Mutating a nanobody against an RNA-binding S4 domain

The target is an RNA-binding S4 domain-containing protein from Alphaproteobacteria: MRLDKWLWHARFFKTRSLATRYIEKSRCRIDGRVVDKAHATVAPGMVLTFALGPKVRVVRVVALGERRGPAPEARSLYEEIEPR

The starting nanobody, numbered sequentially along its chain, is: QVQLVESGGGLVQAGGSLRLACIASGRTSSLDAMAWFRQAPGKEREFVAAILLNYGVTYYGESVKGRFTISRDNAKNTVYLQMNRLKPEDTAVYFCAALADFLSDLYDESSYDFWGQGTQVTVSS

Structure prediction before any mutation:
């Protein structure tokens, strides 16, 4: 699945266009590699690192989702990896 | 300024194991990741493994996946590389590296700000 679509499915961005512009403007990591292409491929098991404002998010992709559903469904698409 | 000191290198027979350690000192609280790279004679430096220090997430080069394990002990500012089922092709100088700039490519040696002196690993047949 495209990175911008998945970020939108998971509700990290309100619109897909915002996700696309974020990826093209800011650095993200997918499985340790930096990406700047909104069409970069996302798959279950991959670990994403990205900044949302002042907060760095580290998440593992659990599922791709068939739609941008409500917030509980969106939260099921990933696992937050917390600092320890 | 961060200093990295590797230890644990040596000579081992094929099929054997070694455990490398890298102790970080100085301004270690700003580090995002630590990694191992290796360089065999006449070859370019190759990514081996990396770990996100605050998150424990690990990454491996394809040639070592399933045989090597990177781990951390944050209380000791130390990262380890457990190398199992060693092959003659694993013979190289192993370098510890550390990265301060978050969201840099973990596989790219140019991302890493600090480097150790290296430790020789020799695997005999």
């Amino acid at each position: 699945m495209r990175l911008d679509k998945w970020l939108w499915h998971a509700r990290f961005f309100k619109t897909r266009s915002l996700a696309t512009r974020y990826i093209e403007k800011s650095r993200c990591r997918i499985d340790g590699r930096v990406v700047d292409k909104a069409h970069a491929t996302v798959a279950p098991g991959m670990v994403l690192t990205f900044a949302l404002g002042p907060k760095v998010r580290v998440v593992r992709v659990v599922a791709l989702g068939e739609r941008r559903g409500p917030a509980p469904e969106a939260r099921s698409l990933y696992e937050e990896i917390e600092p320890r | 300024q961060v200093q990295l000191v590797e230890s644990g290198g040596g000579l081992v027979q094929a099929g054997g194991s070694l455990r490398l350690a890298c102790i970080a000192s100085g301004r270690t609280s700003s580090l995002d990741a630590m990694a191992w790279f290796r360089q065999a004679p006449g070859k370019e430096r190759e990514f081996v493994a990396a770990i996100l220090l605050n998150y424990g997430v690990t990454y491996y080069g394809e040639s070592v996946k399933g045989r090597f394990t990177i781990s951390r002990d944050n209380a000791k500012n130390t990262v380890y590389l457990q190398m199992n089922r060693l092959k003659p092709e694993d013979t190289a100088v192993y370098f510890c590296a550390a990265l301060a700039d978050f969201l840099s490519d973990l596989y790219d040696e140019s991302s890493y700000d600090f480097w150790g002196q290296g430790t020789q690993v020799t695997v005999s047949s």

All structures and binding outcomes here are computed predictions, not measurements.

Mutant 1. L103Q, S104L and D105E alter the binder's CDR3. L103 packs against the target's R27, R29 and T49, S104 makes a backbone hydrogen bond to target R29, and D105 rests on target R33 and V34, bonding to the latter's backbone. Together the mutations are predicted to diminish affinity, so the starting sequence remains the working design. L104 and E105 keep their predecessors' contacts, but Q103 holds only R27. Lost nonpolar packing may outweigh the new hydrogen bonds made by binder F102 and Y107, although no mutation is tested separately.

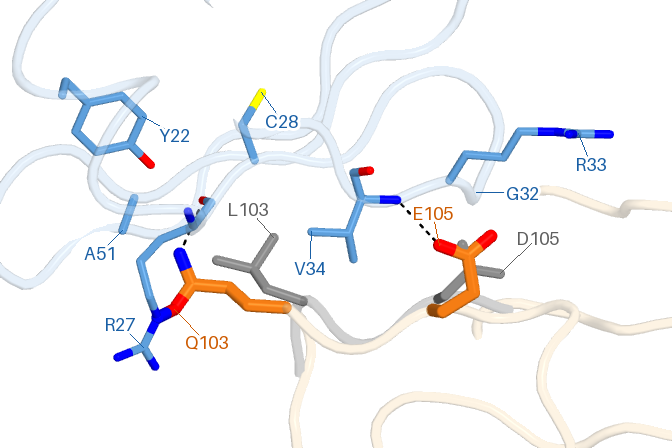
L103Q and D105E near target R27, R33 and V34, with old side chains in gray, new ones in orange and target residues in blue. In every panel, a dashed line is a polar contact in that particular model; some don't hold up in repeat predictions, and the text doesn't count them.

Mutant 2. L52I changes a CDR2 leucine that just grazes the target's R29 and T49. When you put it into the binder, predicted affinity falls, and L52 is retained. Isoleucine still brushes R29 but leaves T49, while binder R72 gains a hydrogen bond to the backbone of target R84. These small shifts hardly explain the result; branching closer to the backbone may fit this spot less well.

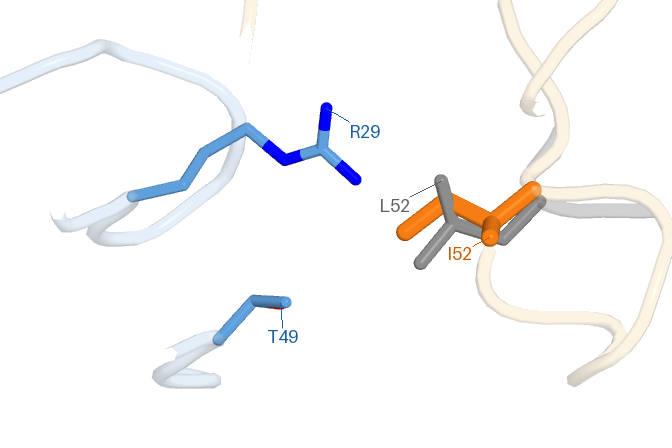
L52I beside target R29 and T49.

Mutant 3. Y55V, D105S and L106K span two binder loops. In CDR2, Y55 lies against the target's V58, I81, E82 and P83. In CDR3, D105 holds target R33 and V34, while L106 packs against target R29 and G32 and shares a backbone hydrogen bond with G32. Once these mutations are introduced, the nanobody is predicted to be a much weaker binder, and all are dropped. No reliable complex emerges. Removing a broad ring, removing an acid and placing lysine near an arginine could each contribute.

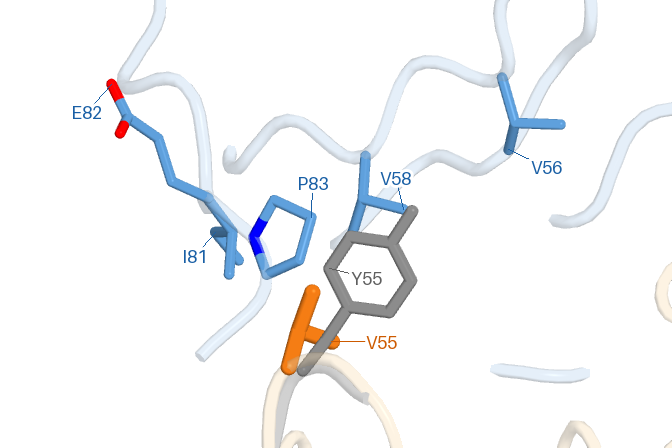
Y55V overlaid on the earlier design's pose, with target V58, I81, E82 and P83.

Mutant 4. S104Y puts a large ring at a CDR3 position that meets target R29 through its backbone. The mutation seems to diminish affinity in the model, and serine stays. The R29 bond survives, but the binder's neighbouring D105 loses its hydrogen bond to target V34. The ring adds no steady contact and may instead nudge the loop out of place.

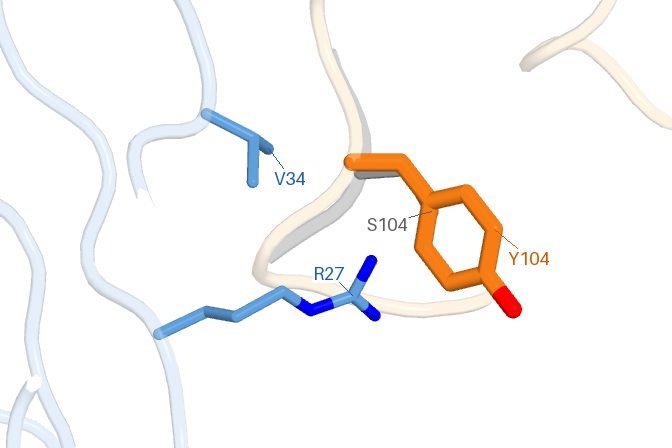
S104Y near target R27 and V34.

Mutant 5. S104G removes the side chain from the same binder position, whose link to the target is the bond to R29. With glycine in place, predicted affinity holds about level, and the working design is unchanged. The bond persists, as it needs only main-chain atoms. The serine hydroxyl therefore appears dispensable.

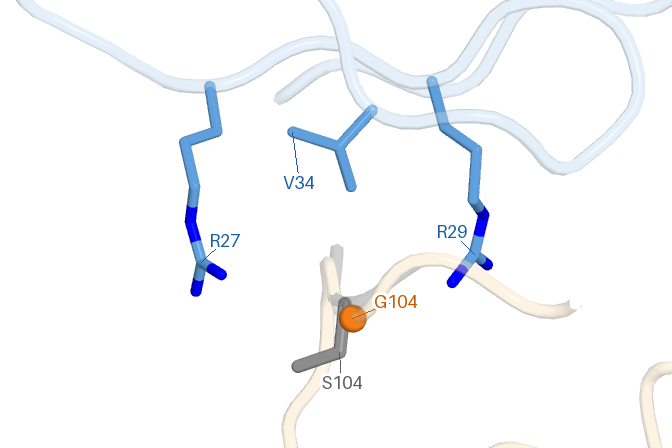
S104G with target R27, R29 and V34.

Mutant 6. F102T and S104W both fall in CDR3, where F102 packs against the target's A51 and V56 and S104 bonds to its R29. Once the pair is introduced, the computed binding becomes far weaker, and neither is kept. The model cannot place this mutant with confidence. Tryptophan may crowd position 104, as tyrosine seemed to, but the share owed to threonine is unknown.

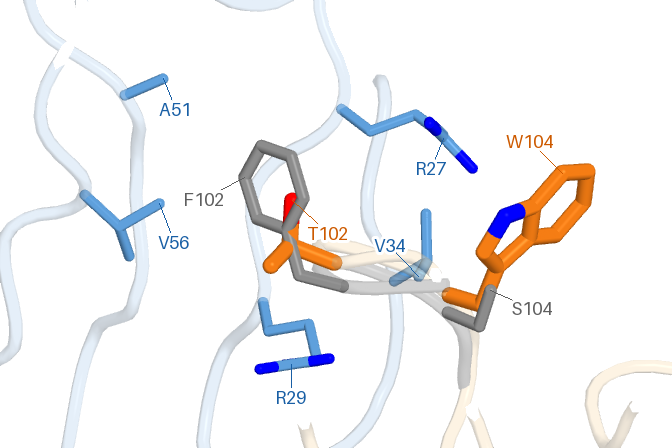
S104W and F102T with target R27, R29, V34, A51 and V56.

Mutant 7. V57L lengthens a CDR2 side chain that sits on the target's V47 and I81, and S104A trims the serine whose backbone bonds to target R29. The pair is predicted to enhance affinity, and this mutant becomes the working design. L57 only brushes target V47, V58 and I81, while A104 preserves the R29 bond. Binder F102 gains its own backbone bond to R29, and L103 slips off target R27. A small, less flexible alternative to glycine may help seat CDR3, but the gain cannot be assigned to either mutation.

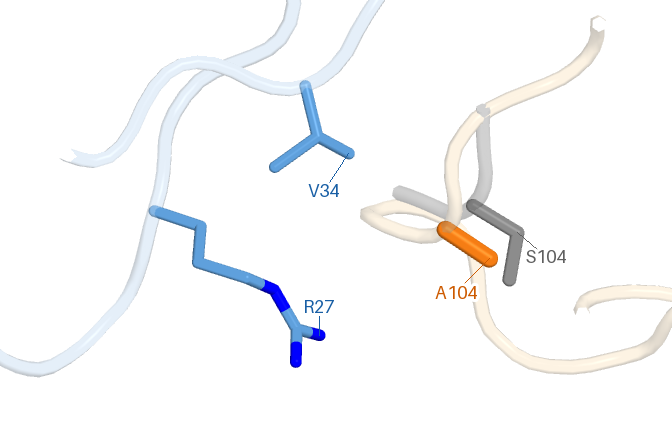
S104A near target R27 and V34.

Mutant 8. L57F and L103F replace two binder leucines with aromatic residues. L57 lightly touches the target's V47, V58 and I81, and L103 now packs against its T49. When you put both into the binder, predicted affinity falls steeply, so the leucines stay. Yet F57 packs against V47 and I81, and F103 spreads over target R27, T49, F50, A51 and V56. The wider contact does not explain the loss; one or both rings may be too bulky to fit without strain.

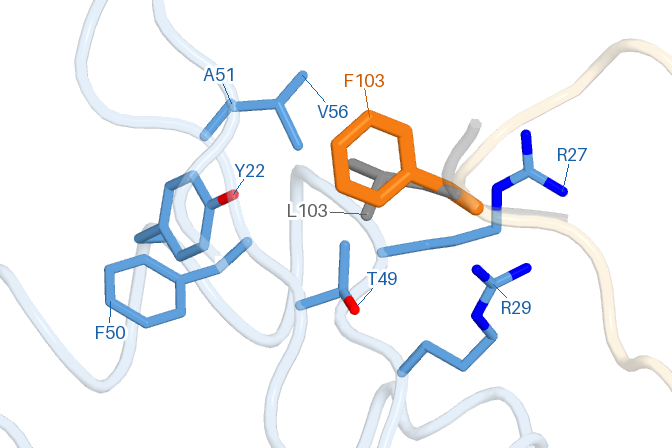
L103F among target R27, T49, F50, A51 and V56.

Mutant 9. N54D and D105N move a negative charge from CDR3 to CDR2. N54 pairs backbone to backbone with target R84, and D105 lies on target R33 and V34. Once the swap is made, the nanobody is a weaker binder by prediction, and the working design stands. D54 keeps the backbone bond, whereas N105 loses both the R33 contact and the hydrogen bond to V34. This suggests that the acid at 105 suits its arginine neighbour, though N54D may also contribute.

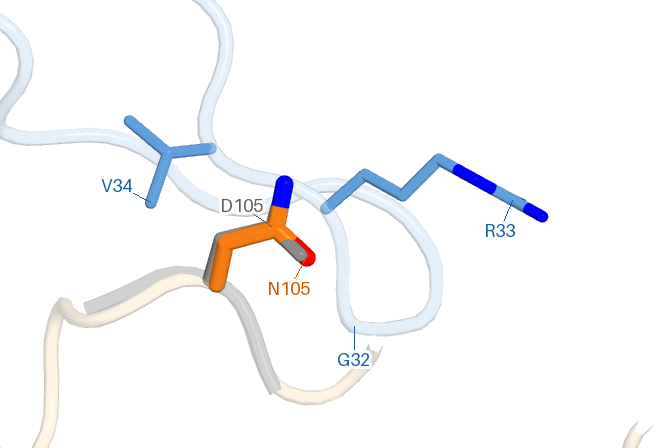
D105N beside target G32, R33 and V34.

Mutant 10. N54Y and Y59R are both in CDR2. N54 bonds to the backbone of target R84, and Y59 covers the target loop at D31 and G32. The pair seems to diminish modelled affinity greatly and is discarded. Y54 maintains the backbone bond. R59 forms a salt bridge and a hydrogen bond with D31 but leaves G32. These polar links may be a poor exchange for a flat ring over glycine, although the two mutations are confounded.

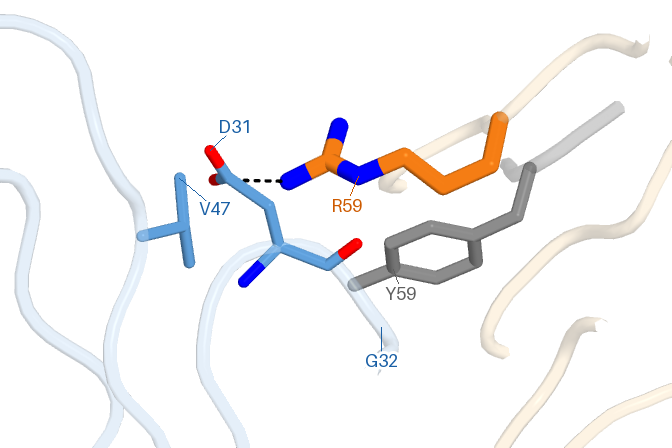
Y59R with target D31, G32 and V47.

Mutant 11. N54K places a positive charge on the CDR2 residue that bonds to target R84. When you put it into the binder, expected affinity holds, and the working design keeps N54 for now. Lysine makes the same backbone bond and nothing more, so its side chain probably faces solvent.

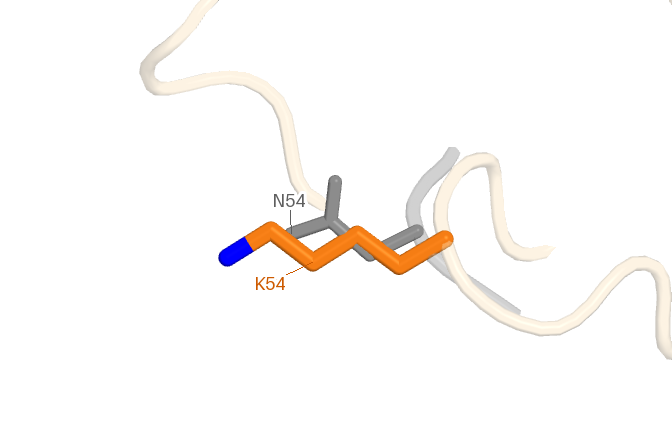
N54K, with no target residue near enough to be drawn.

Mutant 12. L106D substitutes an acid for the CDR3 leucine that lies against the target's R29 and G32. Once it is introduced, the nanobody is predicted to be a far weaker binder, and L106 stays. No dependable binding arrangement is found. Aspartate might seem a natural partner for arginine, but leucine probably uses the hydrocarbon stem of R29, where a short, charged group would be costly to strip of water.

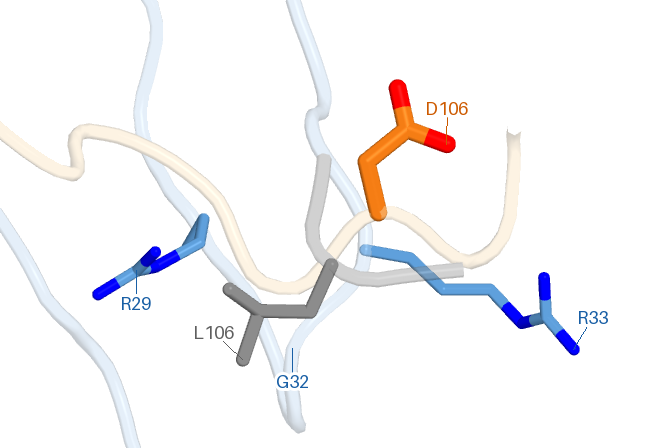
L106D overlaid on the earlier design's pose, with target R29, G32 and R33.

Mutant 13. F102P replaces the CDR3 ring that contacts the target's A51 and V56, at a position whose backbone bonds to target R29. The mutation seems to enhance computed affinity and joins the working design. Proline gives up A51 but keeps V56 and the R29 bond, and the adjacent L103 gains packing against target R27 and F50. Proline's restricted backbone may hold the loop in a shape that seats this leucine better.

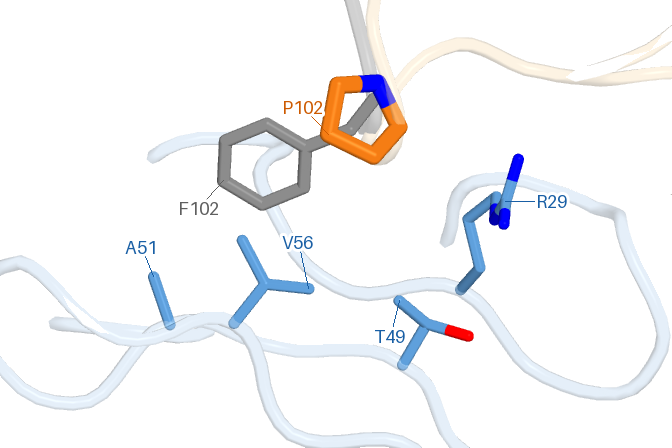
F102P with target R29, T49, A51 and V56.

Mutant 14. N54K and G56F in CDR2 are combined with A100R in CDR3. N54 bonds to the backbone of target R84, binder G56 scarcely reaches that residue, and A100 has no steady target contact. When you put all three into the binder, predicted affinity rises, giving a new working design. K54 keeps the bond, F56 packs against R84, and R100 finds no lasting partner. The binder's framework R72 loses a hydrogen bond to R84 but also escapes its like charge. An aromatic face suits arginine, and N54K alone was neutral earlier, so G56F is a plausible but unproven source of the gain.

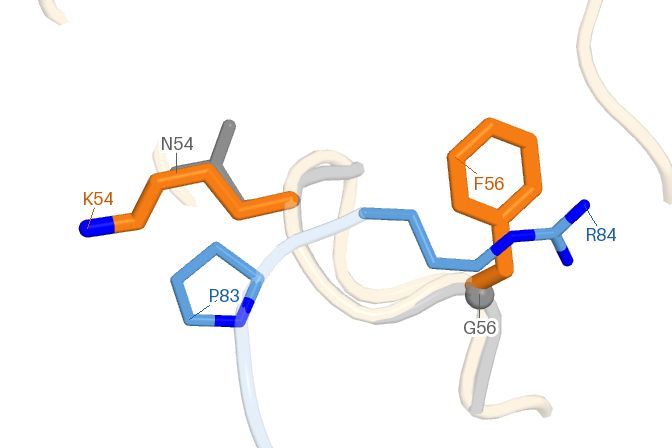
N54K and G56F beside target P83 and R84.

Mutant 15. L57F, now alone, enlarges the CDR2 leucine that skims the target's V47, V58, R60 and I81. Once it is introduced, the modelled binding becomes far weaker, and leucine is retained. The ring packs against V47 and I81, as in mutant 8, and this mutation could account for that earlier loss. The contacts reveal no clear fault, but the site appears to accept an aliphatic chain more readily than a rigid ring.

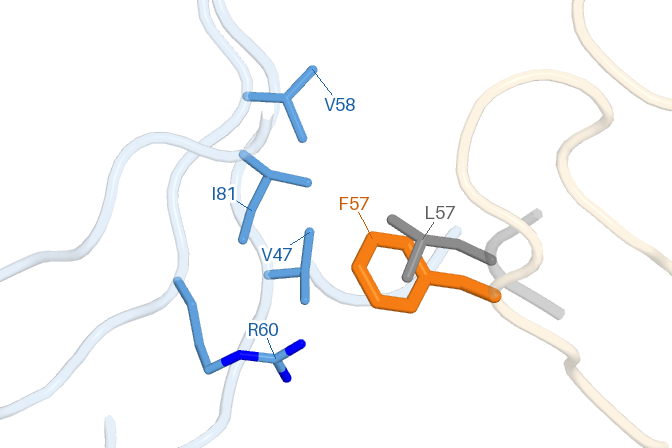
L57F among target V47, V58, R60 and I81.

Mutant 16. Y59R, also alone, replaces the CDR2 tyrosine that covers the target's D31 and G32. It is predicted to diminish affinity and is not carried forward. Arginine again forms a salt bridge and a hydrogen bond with D31 while abandoning G32. Charge pairs near the surface compete with water, which may explain why this one fails to repay the lost ring packing.

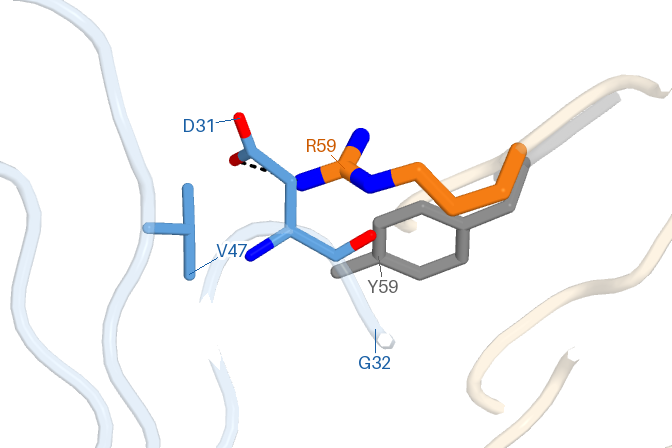
Y59R near target D31, G32 and V47.

Mutant 17. P102Y, L103Y and D105S reshape CDR3. P102 touches target V56 and bonds to R29, L103 packs against target R27, T49 and F50, and D105 holds target R33 and V34. When you put these into the binder, computed affinity falls sharply, and the working design is unchanged. Y102 retains proline's contacts, but Y103 trades T49 and F50 for A51, and S105 loses the V34 bond and only grazes the target. The loop probably sits less snugly, with no single mutation identifiable as the cause.

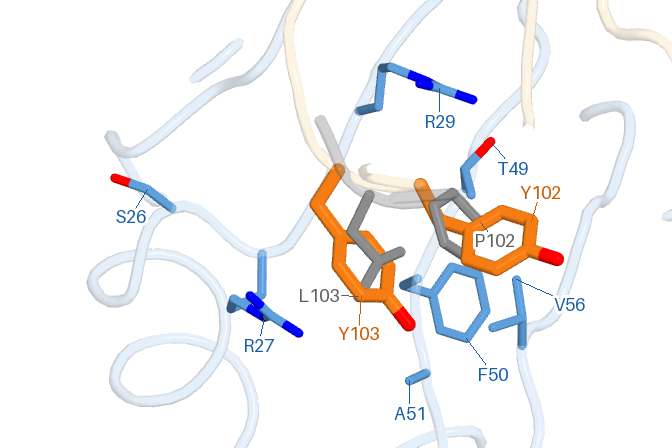
L103Y and P102Y with target R27, R29, T49, F50, A51 and V56.

Mutant 18. L106W enlarges the CDR3 residue that packs against the target's R29 and G32 and bonds to the G32 backbone. Once it is introduced, the nanobody is expected to be a much weaker binder, so L106 remains. The model settles on no trustworthy complex. Since aspartate also fares badly here, the site seems to select for size as well as nonpolar character.

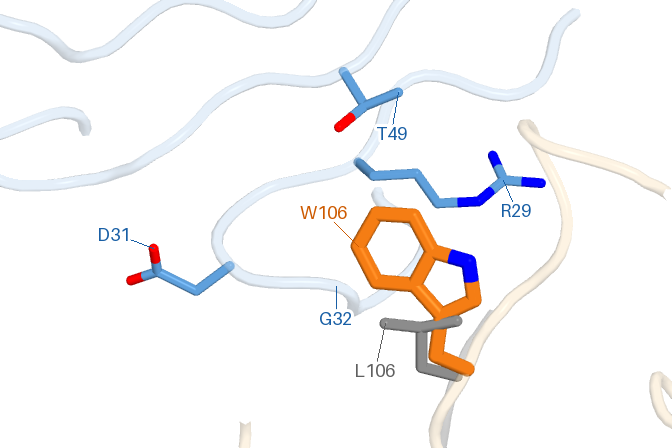
L106W with target R29, D31, G32 and T49.

Mutant 19. D105L puts a nonpolar side chain in place of the CDR3 acid that rests on target R33 and V34 and bonds to the V34 backbone. It seems to diminish predicted affinity severely and is rejected. The mutant cannot be placed reliably on the target. Leucine is close to aspartate in shape, so the loss probably reflects the missing charge and side-chain hydrogen bonding.

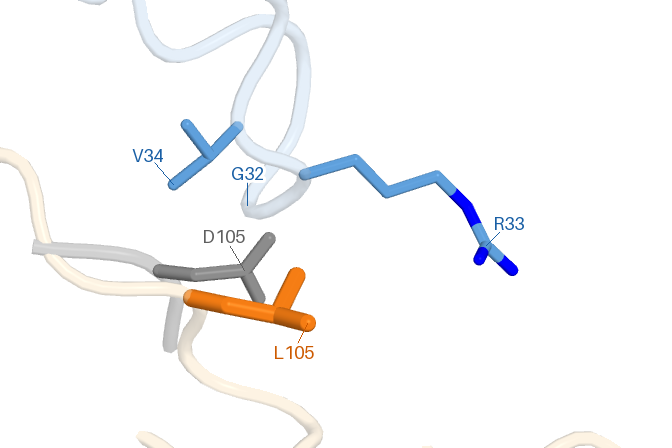
D105L beside target G32, R33 and V34.

The best design overall is mutant 14, which carries N54K, G56F, V57L, A100R, F102P and S104A. It is predicted to bind far better than the starting nanobody, with a confidently modelled interface.

Its sequence is: QVQLVESGGGLVQAGGSLRLACIASGRTSSLDAMAWFRQAPGKEREFVAAILLKYFLTYYGESVKGRFTISRDNAKNTVYLQMNRLKPEDTAVYFCAALRDPLADLYDESSYDFWGQGTQVTVSS

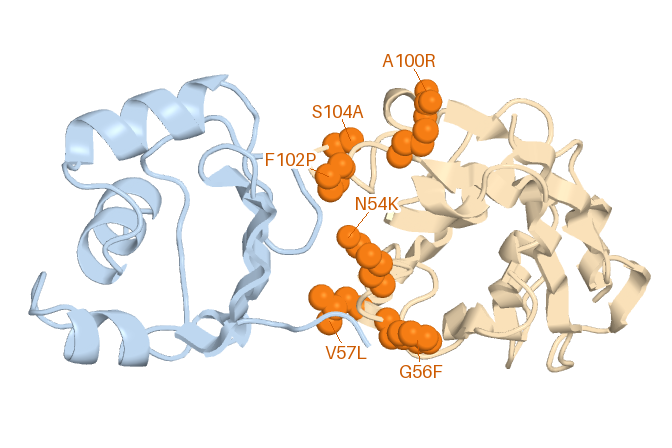
The whole final complex, with the target in pale blue, the binder in pale orange and side chains that differ from the start as orange spheres.

The predictions favor a CDR3 fitted closely along the target's R27 to V34, with backbone bonds from binder positions 102, 104 and 106. They prefer proline at 102, a small residue at 104, aspartate at 105 beside target R33 and V34, and leucine at 103 and 106. Binder Y107 covers target G32 and R33, and binder D32 and D101 form salt bridges with target R29 and R27, respectively, though none of these three is tested by mutation.

In CDR2, the favored design places Y55 on the target's V58 and I81 to P83, F56 against target R84, and Y59 over target D31 and G32. It keeps leucine at 52, an aliphatic residue at 57, and a backbone bond at 54, where asparagine and lysine both serve. The predictions argue against rings at 57 and 104, and less directly at 103, against charge or extra bulk at 106, and against losing the acid at 105. For this target, a good fit appears to count for more than broader contact or an added salt bridge at 59.